Biochemist: The target is a HIT domain-containing protein from Planctomycetota: MQYIDQIREDECFLCDAIGAESSQDAQNLVLWRTPYCFAICNRFPYTNGHLLIAPIEHKAELSDLTREELLGLFDAVCKMQLLLKSVMNPDGFNIGLNFGRAAGAGLLEHLHIHIVPRWEGDTNFMPVIGDAKVIPESLSALYRRLRQALEKDTGRG

The starting binder is a nanobody: EVQLVESGGGLVQPGGSLTLSCAASGFTVATSAMAWYRQAPGKKRELVAGIYIAGYTEYMDSVKGRFTISRDNAKNSVYLQMNSLRAEDTAVYYCAADPYLLEDEYDYWGQGTLVTVSS

Predicted complex (target, then binder):
Amino acid sequence: MQYIDQIREDECFLCDAIGAESSQDAQNLVLWRTPYCFAICNRFPYTNGHLLIAPIEHKAELSDLTREELLGLFDAVCKMQLLLKSVMNPDGFNIGLNFGRAAGAGLLEHLHIHIVPRWEGDTNFMPVIGDAKVIPESLSALYRRLRQALEKDTGRG
Amino acid sequence: EVQLVESGGGLVQPGGSLTLSCAASGFTVATSAMAWYRQAPGKKRELVAGIYIAGYTEYMDSVKGRFTISRDNAKNSVYLQMNSLRAEDTAVYYCAADPYLLEDEYDYWGQGTLVTVSS
């Protein structure tokens, strides 16, 4: 059990992405970093614009988060939701976490919050995170659109 | 270009009220952490009030219950309602913005507006 968990932690794609040099952020789809968390495009999106928000540190449970991490994560969720609203004008959002295999979390033990834009007439459910729908826009094109909007939104673009 | 323009400062008697306004352009208030700071002559600049994207607010102890920070996202503006003013509140008040959520780095600052509380 412990040996298996250590191997999984060492193979965490979220840790790999945030631990890489920032020059690799576009390749790794890391949209933005704060001292406590980061936002990344999901490589297997349920809908166009599906994002993950995760703490910098590899933590598996919500109870492991500090007050600063909790505030930082929720501010990031709000920021990304508003960004997606302005860029893509979705009809709504599904925002949540999956824990355990029955909820579609797989075996990744780095907690992350899903932000999934929704449009009327898309697939009605996201019962299994990671069962991705074919998305017309490439991930690199989505990443560039979101980065451009983020730069404008922050006054740096 | 980014601008933060404060207004609403002035001379007021102790116990009085003022509303400070901060009009922002060139970035989005709704997706930024916003704050009011103040600096009295010869003193360090200090955080007065902050408001986060998720709506949480914080206040320095001496202004709790007297000051209220708020924002109007449609007008891209932030406000500081100051009630029960005291001589100790005399300072230049600055609007500050942290659109990147770096917590200890406010990227944008206004020019300040003077508040004088004098009996």

Where do they meet?

Structural biologist: The site spans the target's helical stretch from R67 to L82, a strand and loop from W32 to Y36, and a helix end and tail around D153 to R156. Binder CDR2 lies against target L71, D75 and C78, CDR1 reaches K79 and D153, and CDR3 stretches from W32 to the tail. Numbering runs sequentially along each chain, not by an antibody scheme. All structures and changes in binding here are computed, with no measurement to confirm them.

Biochemist: Call the best design so far the template. What does the CDR2 mutation I53V do in the first round?

Structural biologist: The calculation favors it, so it enters the template. Isoleucine rests against target D75, C78 and K79. Valine gives up K79, keeps the others and adds a backbone hydrogen bond to D75, perhaps because a shorter side chain lets the loop settle closer.

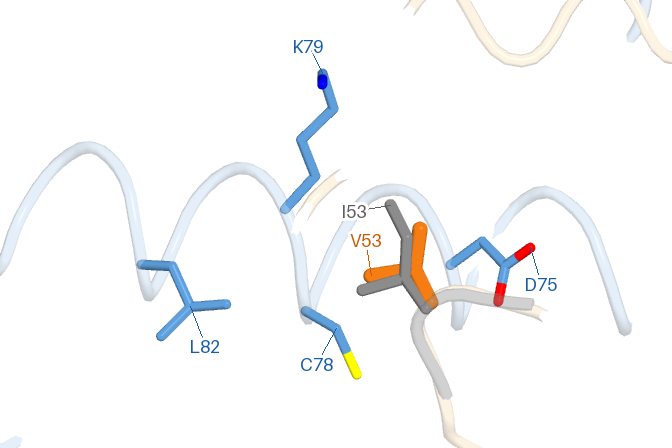
I53V with target D75, C78, K79 and L82, showing the old side chain in gray, the new in orange and target residues in blue. These views use one predicted model apiece and draw its polar contacts as dashes; the text counts only contacts that most of the models share.

Biochemist: And A54S+Y56F, in the same loop?

Structural biologist: It comes out about even, and the template stays. Serine keeps alanine's backbone hydrogen bond to target D75 and adds another through its hydroxyl, while phenylalanine loses tyrosine's contact with target L71. The effects may cancel, or both may be small.

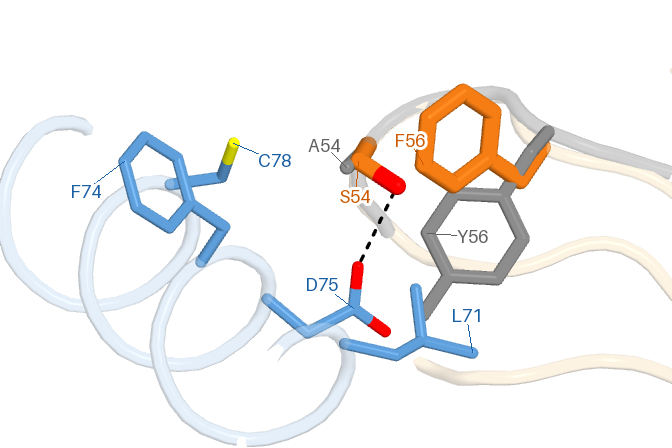
A54S+Y56F with target L71, F74, D75 and C78.

Biochemist: What about L101E, in CDR3?

Structural biologist: That is strongly disfavored. Leucine lies against target W32, D75 and K79, whereas the glutamate variant cannot be placed reliably. A carboxylate would probably be repelled by D75 and cover the tryptophan poorly.

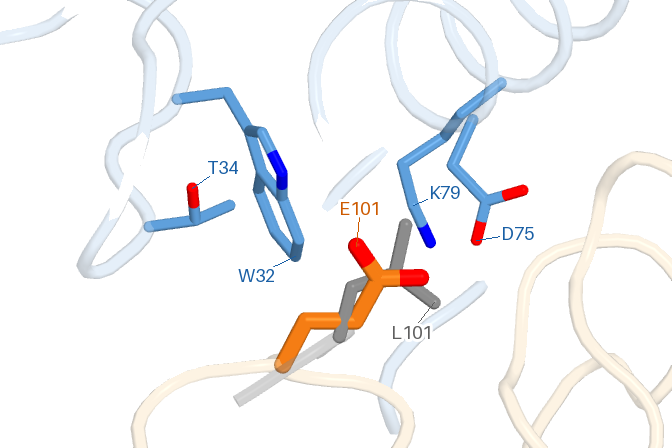
L101E with target W32, T34, D75 and K79.

Biochemist: Back in CDR2, how does V53L fare?

Structural biologist: The calculation disfavors it heavily. Valine fits against target D75 and C78, but with leucine no dependable binding arrangement emerges. Since isoleucine is the same size and does fit, I suspect shape: leucine branches farther from the backbone.

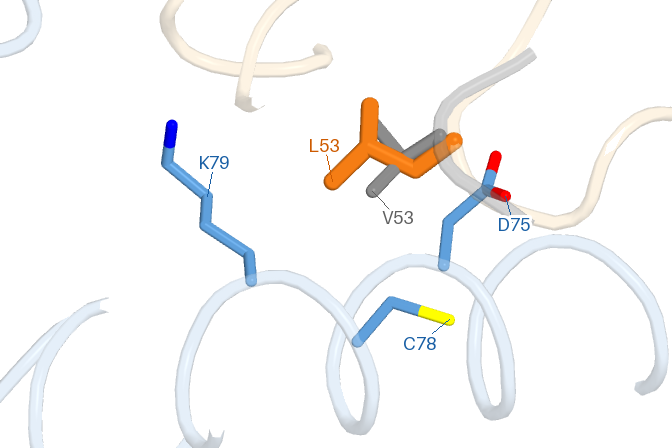
V53L beside target D75, C78 and K79.

Biochemist: What happens with P99S in CDR3?

Structural biologist: It is disfavored by a wide margin. Proline touches target T154, and its backbone hydrogen bonds to target K79; serine only grazes target W32. Binder T31 and Y100 also lose packing against K79 and T154, respectively, and new contacts by binder V53, A54 and Y100 do not compensate. Proline's rigid ring may hold the loop in shape.

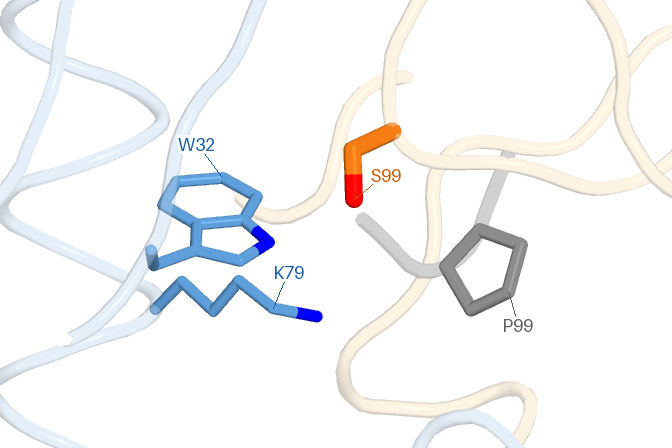
P99S with target W32 and K79, the old binder overlaid on the new pose.

Biochemist: Suppose V53L comes with a CDR3 mutation, as V53L+Y108Q?

Structural biologist: The pair is sharply disfavored. In the template, V53 meets the target helix and Y108 hydrogen bonds to the backbone of target T154, but this variant has no trustworthy placement. V53L alone does similar damage, so we learn little about glutamine.

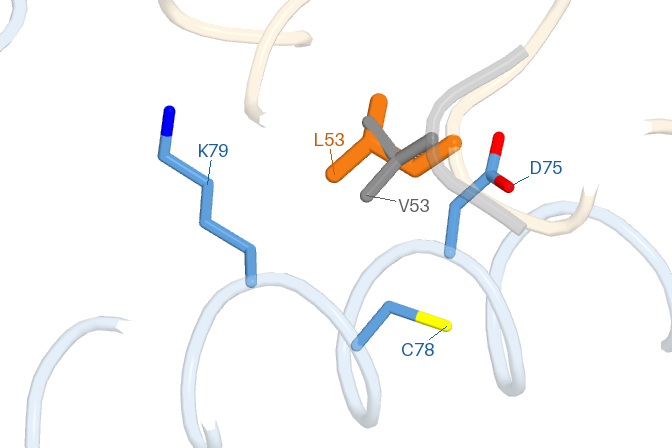
The V53L mutation of this pair, with target D75, C78 and K79.

Biochemist: And G26I+Y108I, spanning CDR1 and CDR3?

Structural biologist: Also strongly disfavored. Binder G26 only brushes target K152 and G155, Y108 supplies that bond to T154, and the variant's position is uncertain. Isoleucine cannot replace tyrosine's hydroxyl and might strain a turn that suits glycine, but either mutation could be responsible.

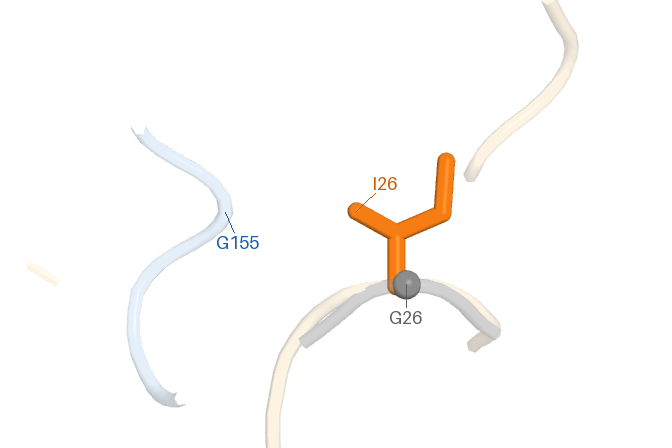
G26I near target G155.

Biochemist: What does P99K give?

Structural biologist: A variant the calculation ranks far below the template. No convincing complex remains to replace proline's contacts with target K79 and T154. Lysine may loosen the loop while bringing positive charge near K79.

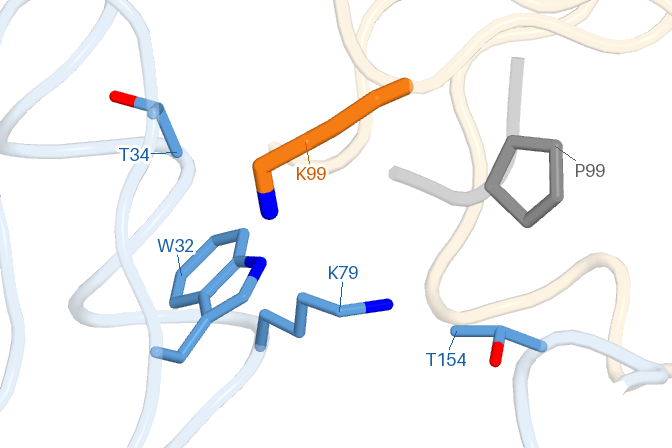
P99K overlaid on the earlier pose, with target W32, T34, K79 and T154.

Biochemist: How about an aromatic ring there, P99Y?

Structural biologist: It is heavily disfavored too, and the model cannot settle how it docks. Small, charged and aromatic replacements all fare badly, which suggests that the contacts with target K79 and T154 depend on proline's backbone geometry.

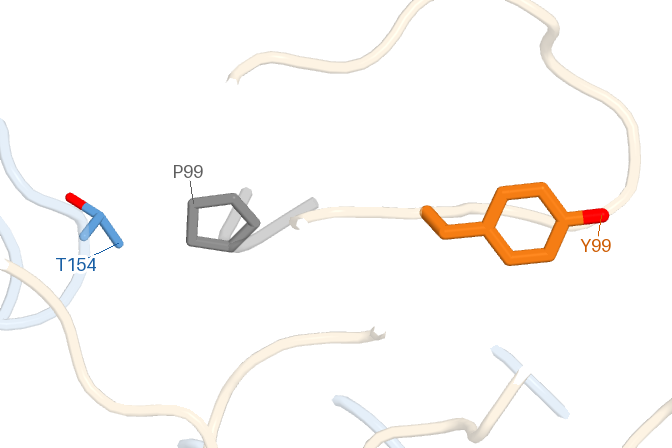
P99Y overlaid on the earlier pose, with target T154.

Biochemist: What comes of A54N in CDR2?

Structural biologist: The calculation strongly disfavors it. Alanine's backbone hydrogen bonds to target D75, while the asparagine variant yields no reliable contacts to compare. Its polar amide may be hard to accommodate against the helix. The template still carries only I53V.

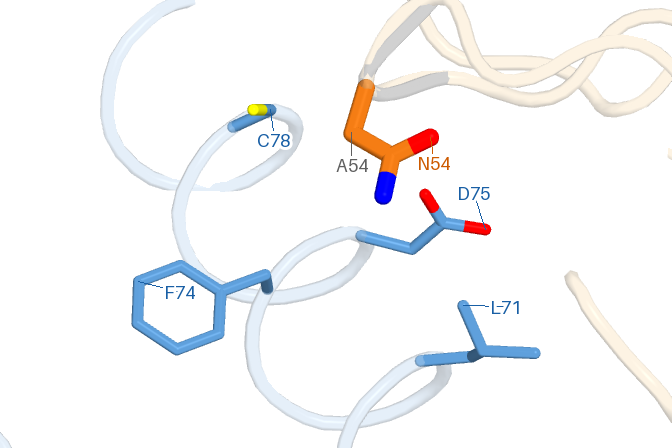
A54N overlaid on the earlier pose, with target L71, F74, D75 and C78.

Biochemist: And L102Q in CDR3?

Structural biologist: This one is favored and carried forward. Leucine hardly reaches target P35, whereas glutamine hydrogen bonds to the backbone of target R33. An underused hydrophobic side chain seems to give way to a polar one with a partner.

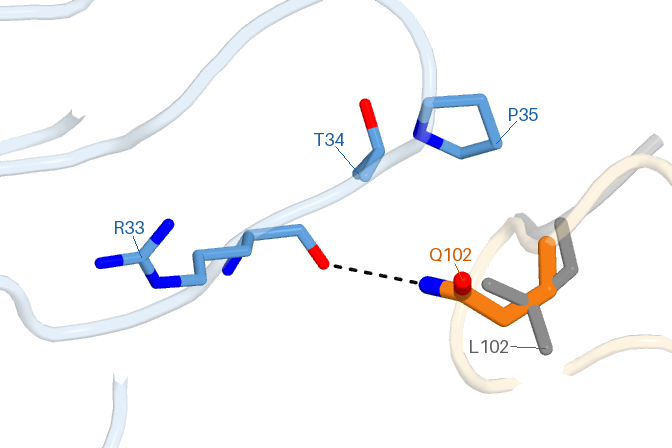
L102Q with target R33, T34 and P35.

Biochemist: How does A54V+E103R, in CDR2 and CDR3, compare with that template?

Structural biologist: The calculation favors the pair, and both are kept. Valine retains the backbone bond to target D75 and adds packing against F74 and D75. Binder residue 103 leans on target Y36 as either glutamate or arginine. The added nonpolar contact is a plausible explanation, but this round cannot separate it from the charge reversal.

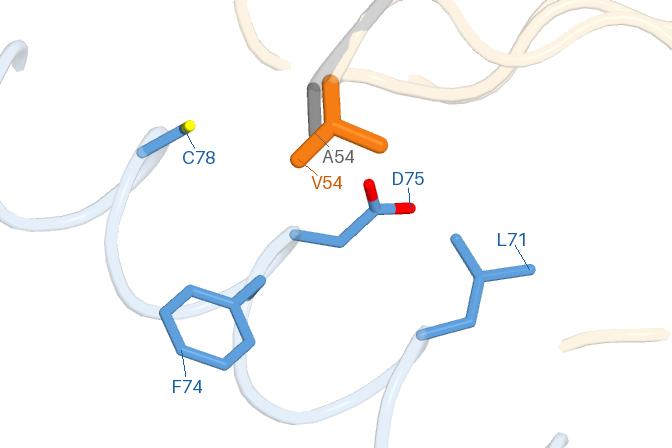
A54V with target L71, F74, D75 and C78.

Biochemist: What about L101K+R103L, both in CDR3?

Structural biologist: Together they are greatly disfavored. Lysine keeps contact with target W32 and D75, trades K79 for T34 and forms a salt bridge with D75, while L103 still meets target Y36. However, hydrogen bonds disappear from binder T31, Y100 and Q102 to target D153, W32 and R33, respectively. The salt bridge and new packing of binder T28 against D153 apparently cannot repay that.

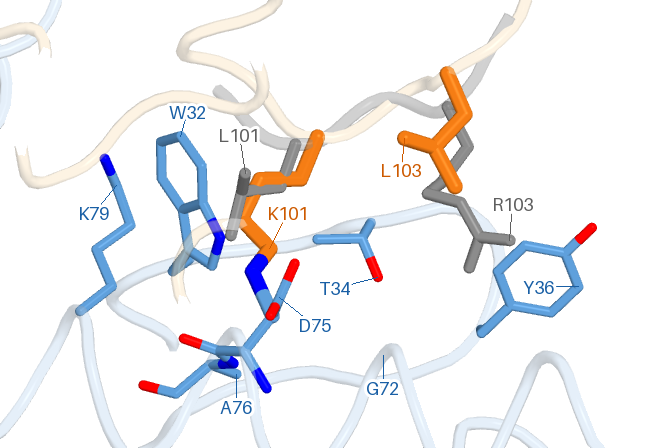
L101K+R103L with target W32, T34, Y36, D75 and K79.

Biochemist: And lysine in CDR2, V53K?

Structural biologist: Strongly disfavored by the calculation. Valine's fit against target D75 and C78 gives way to an unresolved placement. Even with an acid nearby, the space seems too tight for a long, charged chain.

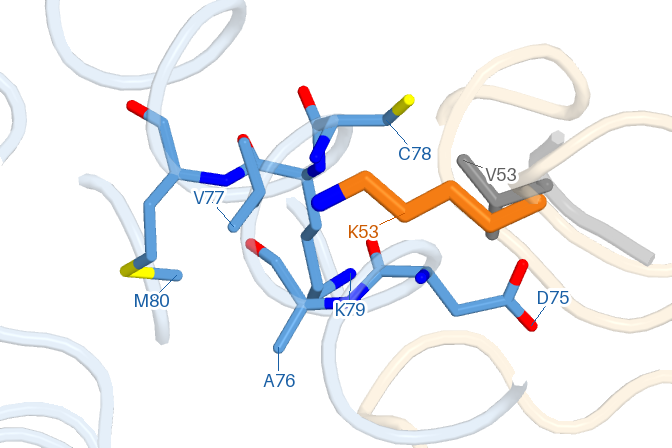
V53K overlaid on the earlier pose, with target D75 through M80.

Biochemist: What does V53I+Y100N do, across CDR2 and CDR3?

Structural biologist: The result is essentially neutral, leaving the template unchanged. Isoleucine keeps the bond and packing to target D75 but loses C78. Tyrosine contacts target W32, T154 and R156, with a backbone bond to W32; asparagine retains only T154. Binder Y56 gains contact with target R67, but the contacts do not really explain why those losses cost so little.

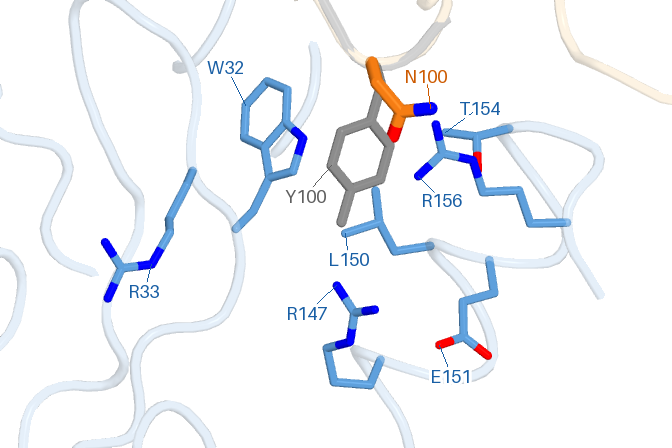
Y100N with target residues including W32, T154 and R156.

Biochemist: And the CDR3 neighbors, Y100S+L101N?

Structural biologist: That combination is heavily disfavored. Serine replaces tyrosine's contacts with a hydrogen bond to target R156, and asparagine merely skims target W32, T34, P35 and K79, losing leucine's packing. At target D153, binder T31 loses its hydrogen bond while T28 gains contact. Given the other rounds, losing leucine is the likelier cause, though it is not isolated here.

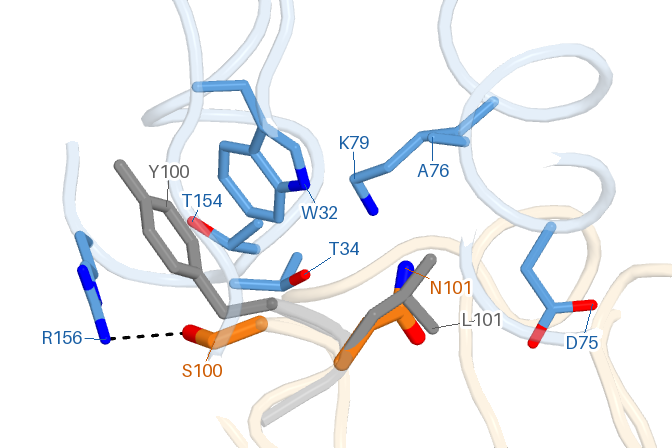
Y100S+L101N with target W32, T34, D75, K79, T154 and R156.

Biochemist: Which design ranks best overall?

Structural biologist: The one carrying I53V+A54V+L102Q+E103R. It is predicted to bind far better than the start, with moderate confidence in the modelled interface. Its sequence is: EVQLVESGGGLVQPGGSLTLSCAASGFTVATSAMAWYRQAPGKKRELVAGIYVVGYTEYMDSVKGRFTISRDNAKNSVYLQMNSLRAEDTAVYYCAADPYLQRDEYDYWGQGTLVTVSS

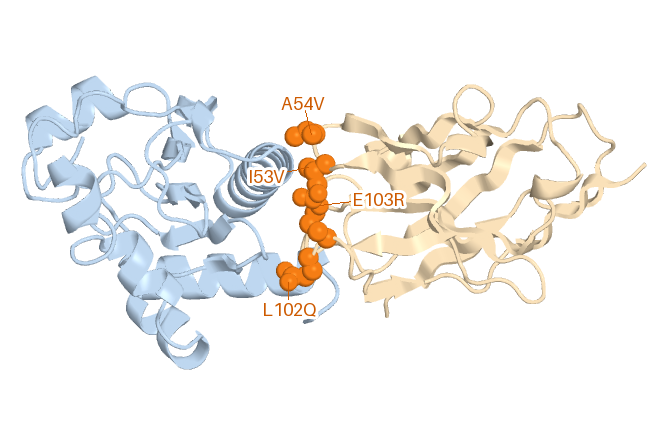
The final complex, with the target pale blue, the binder pale orange and side chains that differ from the start as orange spheres.

Biochemist: So what does this target want from a binder?

Structural biologist: The predictions favor compact, beta-branched side chains at binder 53 and 54, packed along target F74, D75 and C78 with their backbones bonded to D75. In CDR3 they favor proline at 99, leucine at 101 against target W32, D75 and K79, and glutamine at 102 to reach the backbone of target R33. Valine at 54 and arginine at 103 are supported only as a pair, and position 100 appears more forgiving.

Around that core, binder T28 and T31 hold target D153, Y52 covers target L71, and Y108 bonds to the backbone of the target's tail. Binder E58 and D107 form salt bridges with target R67 and R156. None of these is varied alone.

The predictions argue against leucine or lysine at 53, asparagine at 54, replacing P99, and charged or polar residues at 101. Target D75 appears better served by backbone hydrogen bonds and close nonpolar packing than by a lysine placed beside it.